# Side-chain replacements in a minibinder against a Barwin domain protein

## The sequences and the site

The target was a Barwin domain-containing protein from Tremella mesenterica, possibly a single domain of it: MELEKRIIHRGIGRFYIPGLGACGYQNGPKDYVVGIYASKFIEDRGGNCGQKVRITNVANGKTVVATTVDECQTCALDGLDISPPAFEAINDDRIGDGTLEIDWSFLPK

The starting design was a 64-residue minibinder with three helices: EEELERAMRRAAEYFRIFLEAYRSGDDESEEELEEAARELRRIFREYSGRHPEIRSYSPREALR

A model of the two together, with the target as the first chain:
């Protein structure tokens, strides 16, 4: 039974500026990276580190791929912290909002 | 309250600097980009748990 091979998370993506993340990587503001909501990061014990996600801005349907590098301790359930280039790729004319409603899923390793 | 308002004002100013340097893309702006990035990360780390709205207010204030 191959139902639910991909779980689609619906949550809030937030603009964030990466640095040294929970996965131990050093990232900067030009990297395409995300932090995932803390309960998922903790549940998987960092097993998602390095795993790519596909993110869709619900408002306009634009998508981007980014790499999981961090735990977002203050995100709501299913939320992401999204680095500037990834945020701009799906909302390049609305940076001023700071948050987006998103659908996202992990891509296969 | 007064502390939060000061933090929001500082975040908005650093957002403006960050966005101008980030979108400029020239090497002369790289030091400004890194300094603004560092300050925004510090402010977000300090306030996002207590005041999640700082990320939404700061971008709006920076664009006004």
């Amino acid at each position: 039974m191959e139902l639910e091979k991909r779980i689609i998370h619906r949550g809030i993506g937030r603009f964030y500026i990466p640095g040294l993340g929970a996965c131990g990587y050093q990232n900067g503001p030009k990297d395409y990276v995300v932090g995932i909501y803390a309960s998922k990061f903790i549940e998987d014990r960092g097993g998602n580190c390095g795993q790519k996600v596909r993110i869709t801005n619900v408002a306009n349907g634009k998508t981007v791929v980014a790499t999981t590098v961090d735990e977002c301790q203050t995100c709501a359930l299913d939320g992401l912290d999204i680095s500037p280039p990834a945020f701009e790729a799906i909302n390049d004319d609305r940076i001023g909002d700071g948050t987006l409603e998103i659908d996202w899923s992990f891509l296969p390793k | 309250e007064e502390e939060l308002e000061r933090a929001m004002r500082r975040a908005a100013e650093y957002f403006r600097i960050f966005l101008e340097a980030y979108r400029s893309g020239d090497d002369e702006s790289e030091e400004e980009l890194e300094e603004a990035a560092r300050e925004l990360r510090r402010i977000f780390r300090e306030y996002s748990g207590r005041h999640p709205e700082i990320r939404s207010y700061s971008p709006r204030e920076a664009l006004r």

The site on the target consisted mostly of loops, including Tyr16 to Leu20, Pro29 and Lys30, Thr74, and Ile95 to Gly98. Strands contributed Arg14, Phe15 and Asp81, while Pro84, Pro85 and Glu88 were helical. Every structure and every effect on binding reported here came from computation, not experiment. Each candidate was made from the best design so far and compared with it.

## Positions across the binder's three helices

Tyr22Asp/Leu33Met ranked lower than the starting design. It exchanged an aromatic ring in helix 1 for a short acid, and a branched side chain in helix 2 for a more flexible one. Neither the starting design nor this candidate could be placed reliably on the target, so no particular contact accounted for the decline.

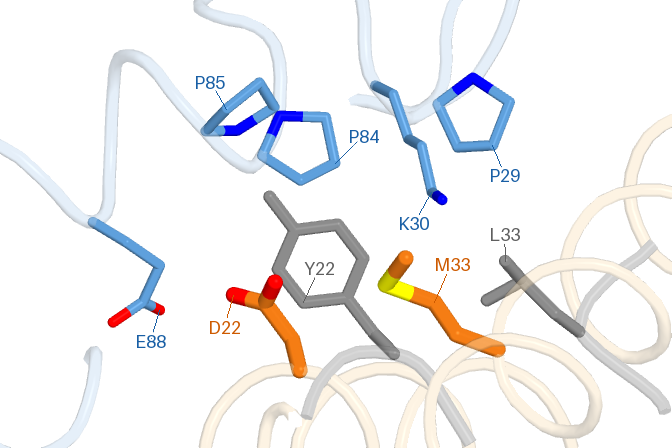
Tyr22Asp/Leu33Met is shown with target Pro29, Lys30, Pro84, Pro85 and Glu88, with old side chains in gray, new ones in orange and target residues in blue. Each close-up shows one of several predicted models, with close polar atoms joined by dashes; some don't hold up in repeat predictions, and the text doesn't count them.

With Ala37Met/Arg41Tyr, predicted affinity fell. Both replacements lay in helix 2, one adding nonpolar bulk and the other trading a flexible, positively charged hydrogen-bond donor for a ring. The binding geometry stayed uncertain, and the two effects could not be separated.

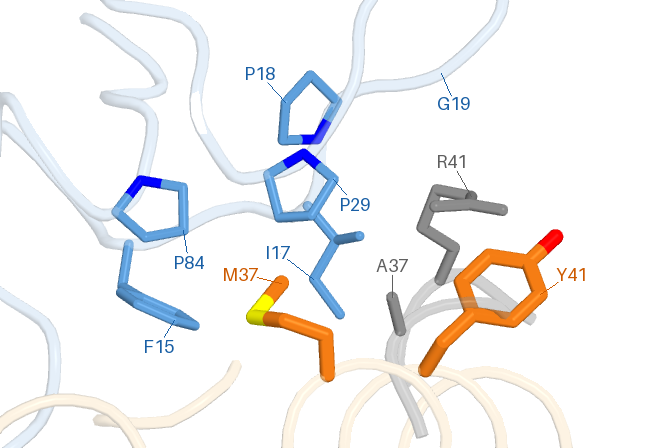
Ala37Met/Arg41Tyr is shown with target Phe15, Ile17, Pro18, Gly19, Pro29 and Pro84.

The predicted effect of Ser56Arg/Arg60Trp was negative. The pair moved a positive charge about one turn along helix 3 and put a large indole ring in its former place. Tryptophan can bury much surface when a suitable hollow faces it, but no dependable interface emerged.

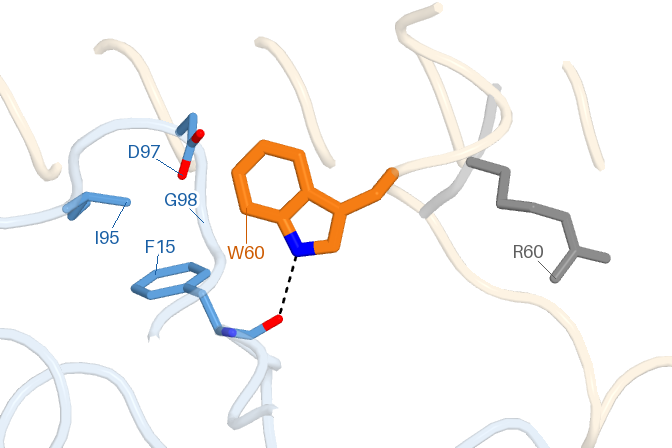
Arg60Trp appears with target Phe15, Ile95, Asp97 and Gly98, with the old binder laid onto the new pose.

Leu33Val/Leu40Lys ranked lower. One helix 2 leucine became a shorter residue less suited to helices, and another became charged. A weakened nonpolar face was a possible cause, although the binder's placement was too uncertain to show this.

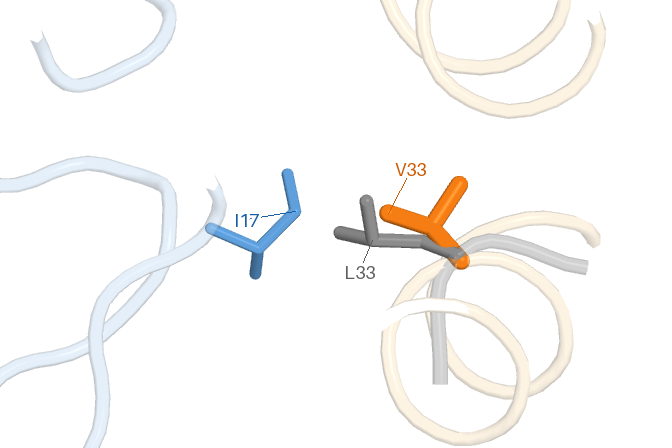
Leu33Val appears with target Ile17, with the old binder superimposed on the new pose.

For Arg55Glu/Arg60Ser, predicted affinity fell. Helix 3 lost two positive charges and acquired a negative one, which changed the partners it could attract. Without a settled orientation, no specific repulsion could be identified.

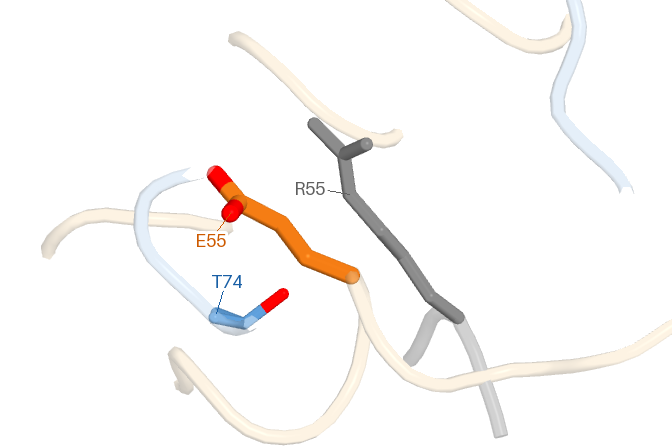
Arg55Glu is drawn with target Thr74, with the old binder overlaid on the new pose.

Phe18Leu/Arg55Gln had a negative predicted effect. Binder position 18, in helix 1, stayed hydrophobic but lost its flat ring, while position 55 stayed polar but lost its charge. Either property might have mattered, but the model offered no trustworthy contacts to distinguish them.

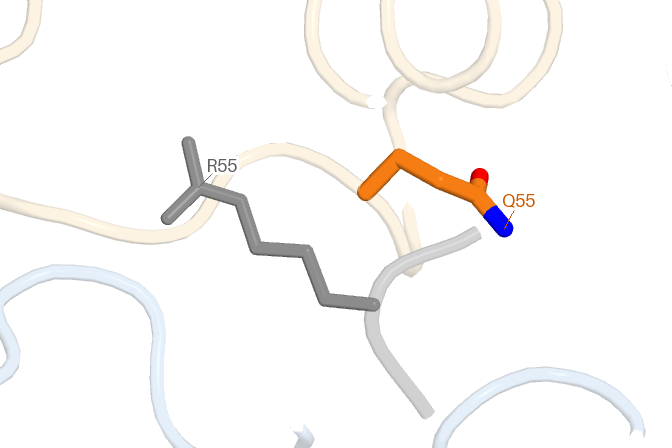
Arg55Gln is shown with the old binder laid onto the new pose and no target residue near enough to draw.

The candidate carrying Glu30Asp/Arg60Phe ranked lower. It shortened an acid in helix 2 and placed a ring in helix 3, leaving the binding mode unresolved. Tryptophan, serine and phenylalanine at binder position 60 had now all accompanied declines, though always alongside another replacement.

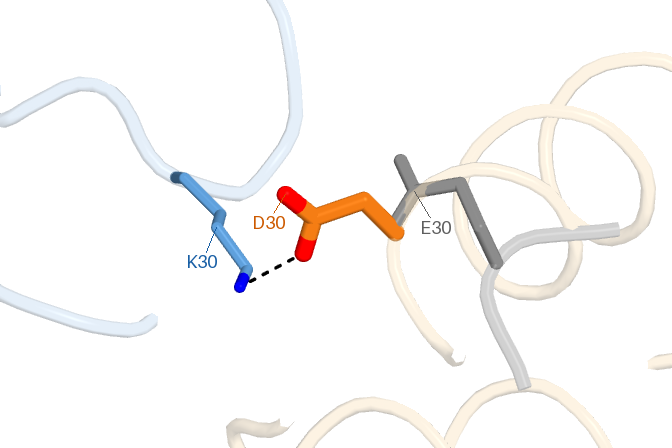
Glu30Asp is shown with target Lys30.

## The helix 1 aromatics and positions on helices 2 and 3

Phe18Met/Glu30Arg lowered predicted affinity. A flexible thioether replaced the rigid ring in helix 1, and a charge in helix 2 was reversed. Like leucine before it, methionine preserved hydrophobicity without preserving shape, but the complex was too poorly defined to explain the result.

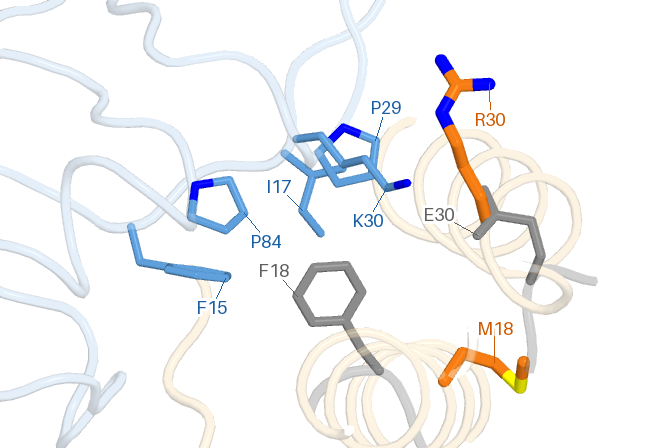
Phe18Met/Glu30Arg is drawn with target Phe15, Ile17, Pro29, Lys30 and Pro84.

With Tyr22Lys/Arg55Thr, the predicted effect was negative. Helix 1 exchanged a ring for a positive charge, and helix 3 exchanged a long, charged side chain for a short, neutral one. No reliable placement followed. Candidates with either charge at binder position 22 had now declined, suggesting that loss of the ring mattered more than the sign of the charge.

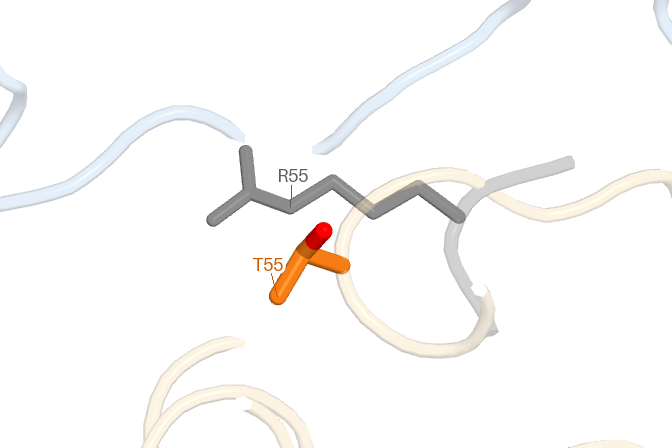
Arg55Thr appears with the old binder superimposed on the new pose and no target residue within drawing range.

Phe18Tyr/Ser56Ala ranked lower. It added a hydroxyl to the helix 1 ring and removed one from helix 3, and its orientation on the target remained doubtful. If binder position 18 contributed to the declines with leucine, methionine and tyrosine, the common explanation would be a preference for a fully nonpolar ring.

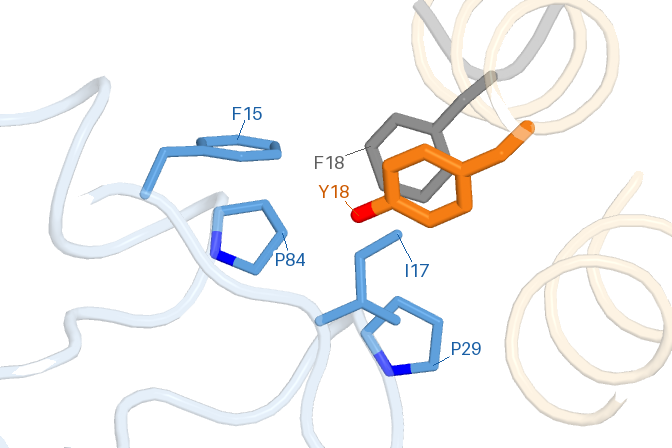
Phe18Tyr is shown with target Phe15, Ile17, Pro29 and Pro84.

After Tyr22Glu/Leu40Met, predicted affinity fell. Glutamate suits helices better than aspartate does, but it likewise removed the aromatic surface from helix 1, while methionine kept the helix 2 position nonpolar. The result fitted a role for the tyrosine ring, with no dependable contacts to confirm it.

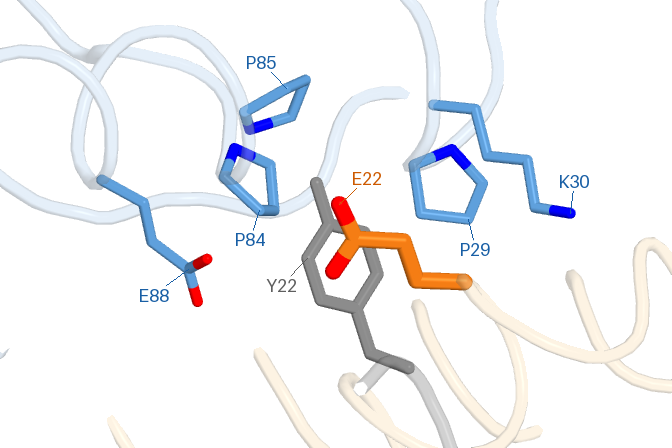
Tyr22Glu is drawn with target Pro29, Lys30, Pro84, Pro85 and Glu88.

The predicted effect of Leu33Ile/Phe44Tyr was negative. Both helix 2 replacements were conservative, moving a branch point and adding a hydroxyl, and the unresolved interface gave no explanation. None of the replacements up to this point was carried forward, so the starting design remained the best design so far.

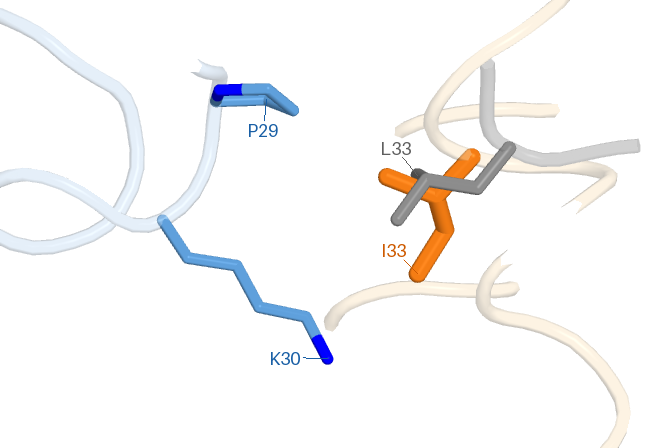
Leu33Ile is shown with target Pro29 and Lys30.

## The surface around target Phe15 and Ile95

With Phe15Met/Pro59Leu, predicted affinity rose sharply, and the candidate became the best design so far. The binder now took a well-defined position. Its Met15, in helix 1, rested against target Phe15, and its Leu59, in helix 3, lay against both target Phe15 and Ile95.

Two helices thus converged on one hydrophobic patch. Methionine may have adapted to the target's ring more readily than the rigid phenylalanine could. Leucine offered more nonpolar reach than proline and restored a backbone amide hydrogen, which may have steadied helix 3. Because the replacements arrived together, the gain could not be assigned to either alone.

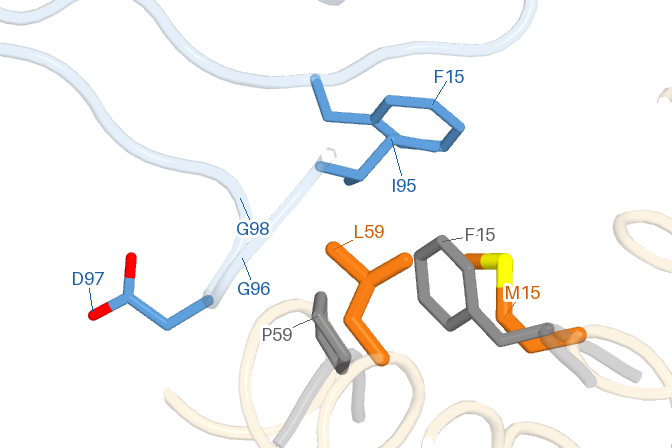
Phe15Met/Pro59Leu is shown with target Phe15, Ile95, Gly96, Asp97 and Gly98.

## The target's loops

Tyr22Ser/Arg41Lys ranked far lower and was discarded. In the best design so far, binder Tyr22 lay against target Pro29, Lys30 and Pro84. Binder Arg41 ran along target Ile17 and Gly19 and formed a hydrogen bond to the backbone of target Pro18. After the replacements, the binder no longer had a reliable position.

Aromatic rings pack well against prolines and the aliphatic part of lysine, a surface that serine is too small to cover. Loss of the ring would also fit the earlier results with aspartate, lysine and glutamate at binder position 22. At position 41, lysine kept the charge but lacked arginine's flat guanidinium group and its arrangement of hydrogen-bond donors. Either loss, or both, could have caused the drop.

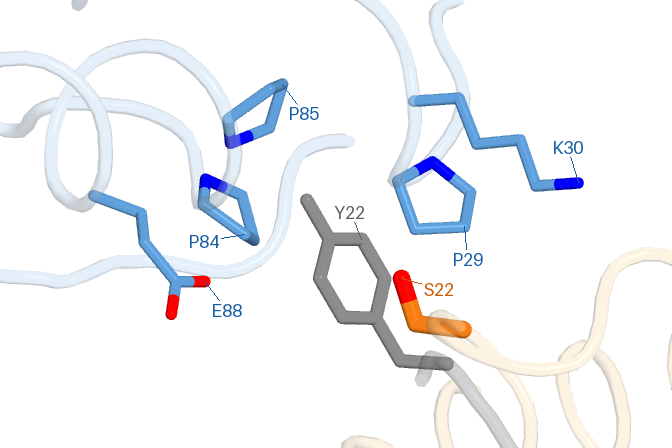
Tyr22Ser appears with target Pro29, Lys30, Pro84, Pro85 and Glu88.

The predicted effect of Glu34Leu/Gly49Leu was positive, and both helix 2 replacements were carried forward. Binder Glu34 had made no persistent contact, whereas Leu34 met target Pro29. Binder Gly49 had only grazed target Thr74, whereas Leu49 packed against it. The leucines plausibly extended the buried surface, since a proline ring and a threonine methyl group both suit nonpolar partners.

Other contacts changed as well. Binder Arg41 exchanged its hydrogen bond to the backbone of target Pro18 for bonds to the backbone of Ile17 and Leu20, and now packed against Pro18. Binder Arg55 stopped packing against target Arg14. These adjustments may also have contributed to the net result.

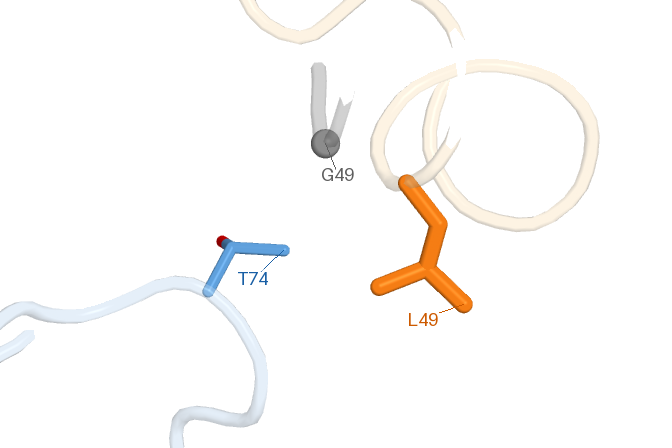
Gly49Leu is shown with target Thr74.

Glu13Arg/Leu63Gln ranked higher and became the best design so far. Binder position 13, in helix 1, had no lasting contact with the target as either residue. In helix 3, Leu63 had only brushed target Gly96, while Gln63 formed a hydrogen bond to its backbone. Glycine leaves the main chain accessible, so an amide probably suited this spot better than a hydrocarbon. That bond was the visible change, but an indirect effect of the charge reversal at position 13 could not be excluded.

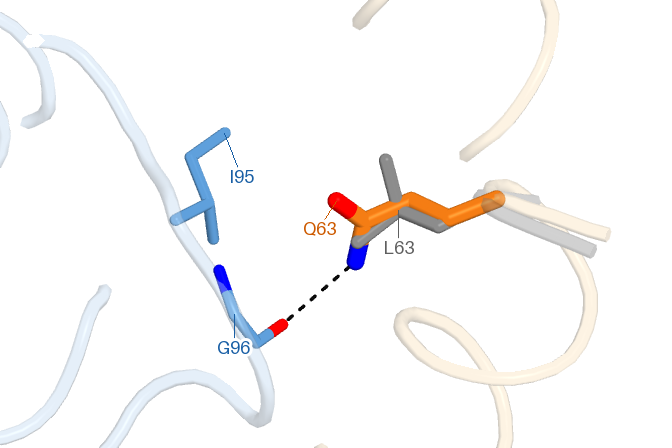
Leu63Gln is drawn with target Ile95 and Gly96.

## The periphery of helix 2 and the face of helix 3

Glu32Ala/Tyr47Phe left predicted affinity about the same and was not retained. Neither helix 2 position engaged the target steadily before or after, which plausibly explained why removing a charge and a hydroxyl mattered little. A salt bridge appeared elsewhere, between binder Arg23 and target Glu88, without a net improvement in rank.

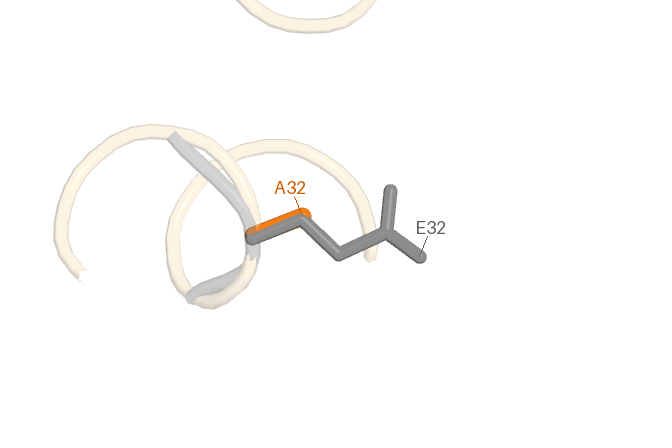
Glu32Ala is shown with no target residue close enough to be drawn.

For Arg55Tyr/Leu59Ala, predicted affinity fell steeply, and the best design so far was kept. Binder Arg55 had formed a salt bridge with target Asp81 and a hydrogen bond to the backbone of target Phe15, despite lying near the like charge of target Arg14. Tyr55 made neither interaction and only skimmed Arg14. Binder Ala59 lost the packing that leucine had provided against target Phe15 and Ile95.

The binder shifted, bringing its Met15 against target Ile95 and its Ala37 against target Pro29, but these contacts did not compensate. The likely cause was that helix 3 had lost polar and hydrophobic anchors at once, although their separate contributions were unknown.

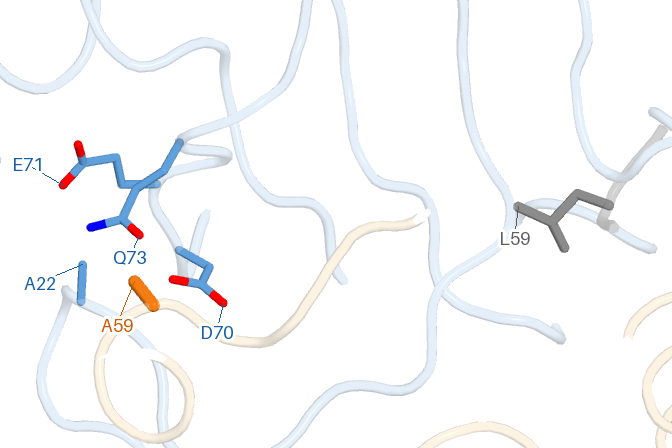
Leu59Ala appears with target Ala22, Asp70, Glu71 and Gln73, with the old binder laid onto the new pose.

## The whole interface

The best design overall carried Glu13Arg/Phe15Met/Glu34Leu/Gly49Leu/Pro59Leu/Leu63Gln. It ranked far higher than the starting design, and its interface was predicted with confidence.

Its sequence was: EEELERAMRRAARYMRIFLEAYRSGDDESEEELLEAARELRRIFREYSLRHPEIRSYSLREAQR

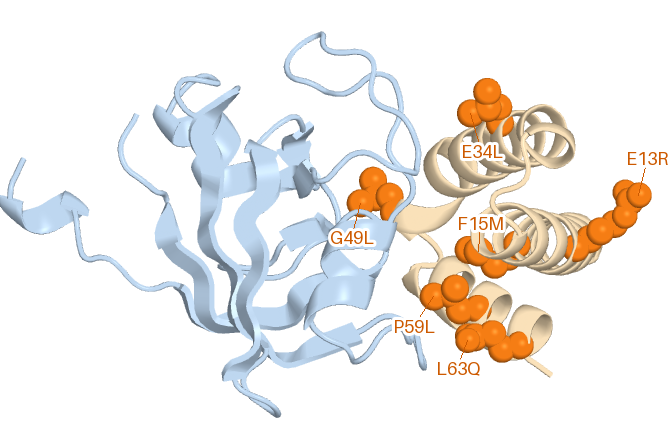
The whole final complex is shown with the target in pale blue, the binder in pale orange and the side chains that differ from the start as orange spheres.

The predictions favored nonpolar side chains from all three helices over the target's exposed hydrophobic residues. Binder Met15 covered target Phe15 and Ile17, and binder Leu59 covered target Phe15 and Ile95, with the binder's Leu19 also meeting Ile95 and its Leu40 meeting Ile17. Aromatic rings appeared to suit the prolines: binder Phe18 lay against target Ile17, Pro29 and Pro84, and binder Tyr22 against target Lys30 and Pro84. Leucines at binder positions 33 and 34 met target Pro29, and another at position 49 reached target Thr74.

Where the target offered backbone groups or an acid, the predictions favored long hydrogen-bond donors. These were binder Arg41 at target Ile17 and Leu20, binder Arg55 at target Phe15 and Asp81, and binder Gln63 at target Gly96. With the caution that every replacement was tested in a pair, the predictions argued against small or charged residues at binder position 22, against shrinking Leu59, and against exchanging Phe18, Leu33, Leu40, Arg41 or Arg55, even for the chemically similar residues tried.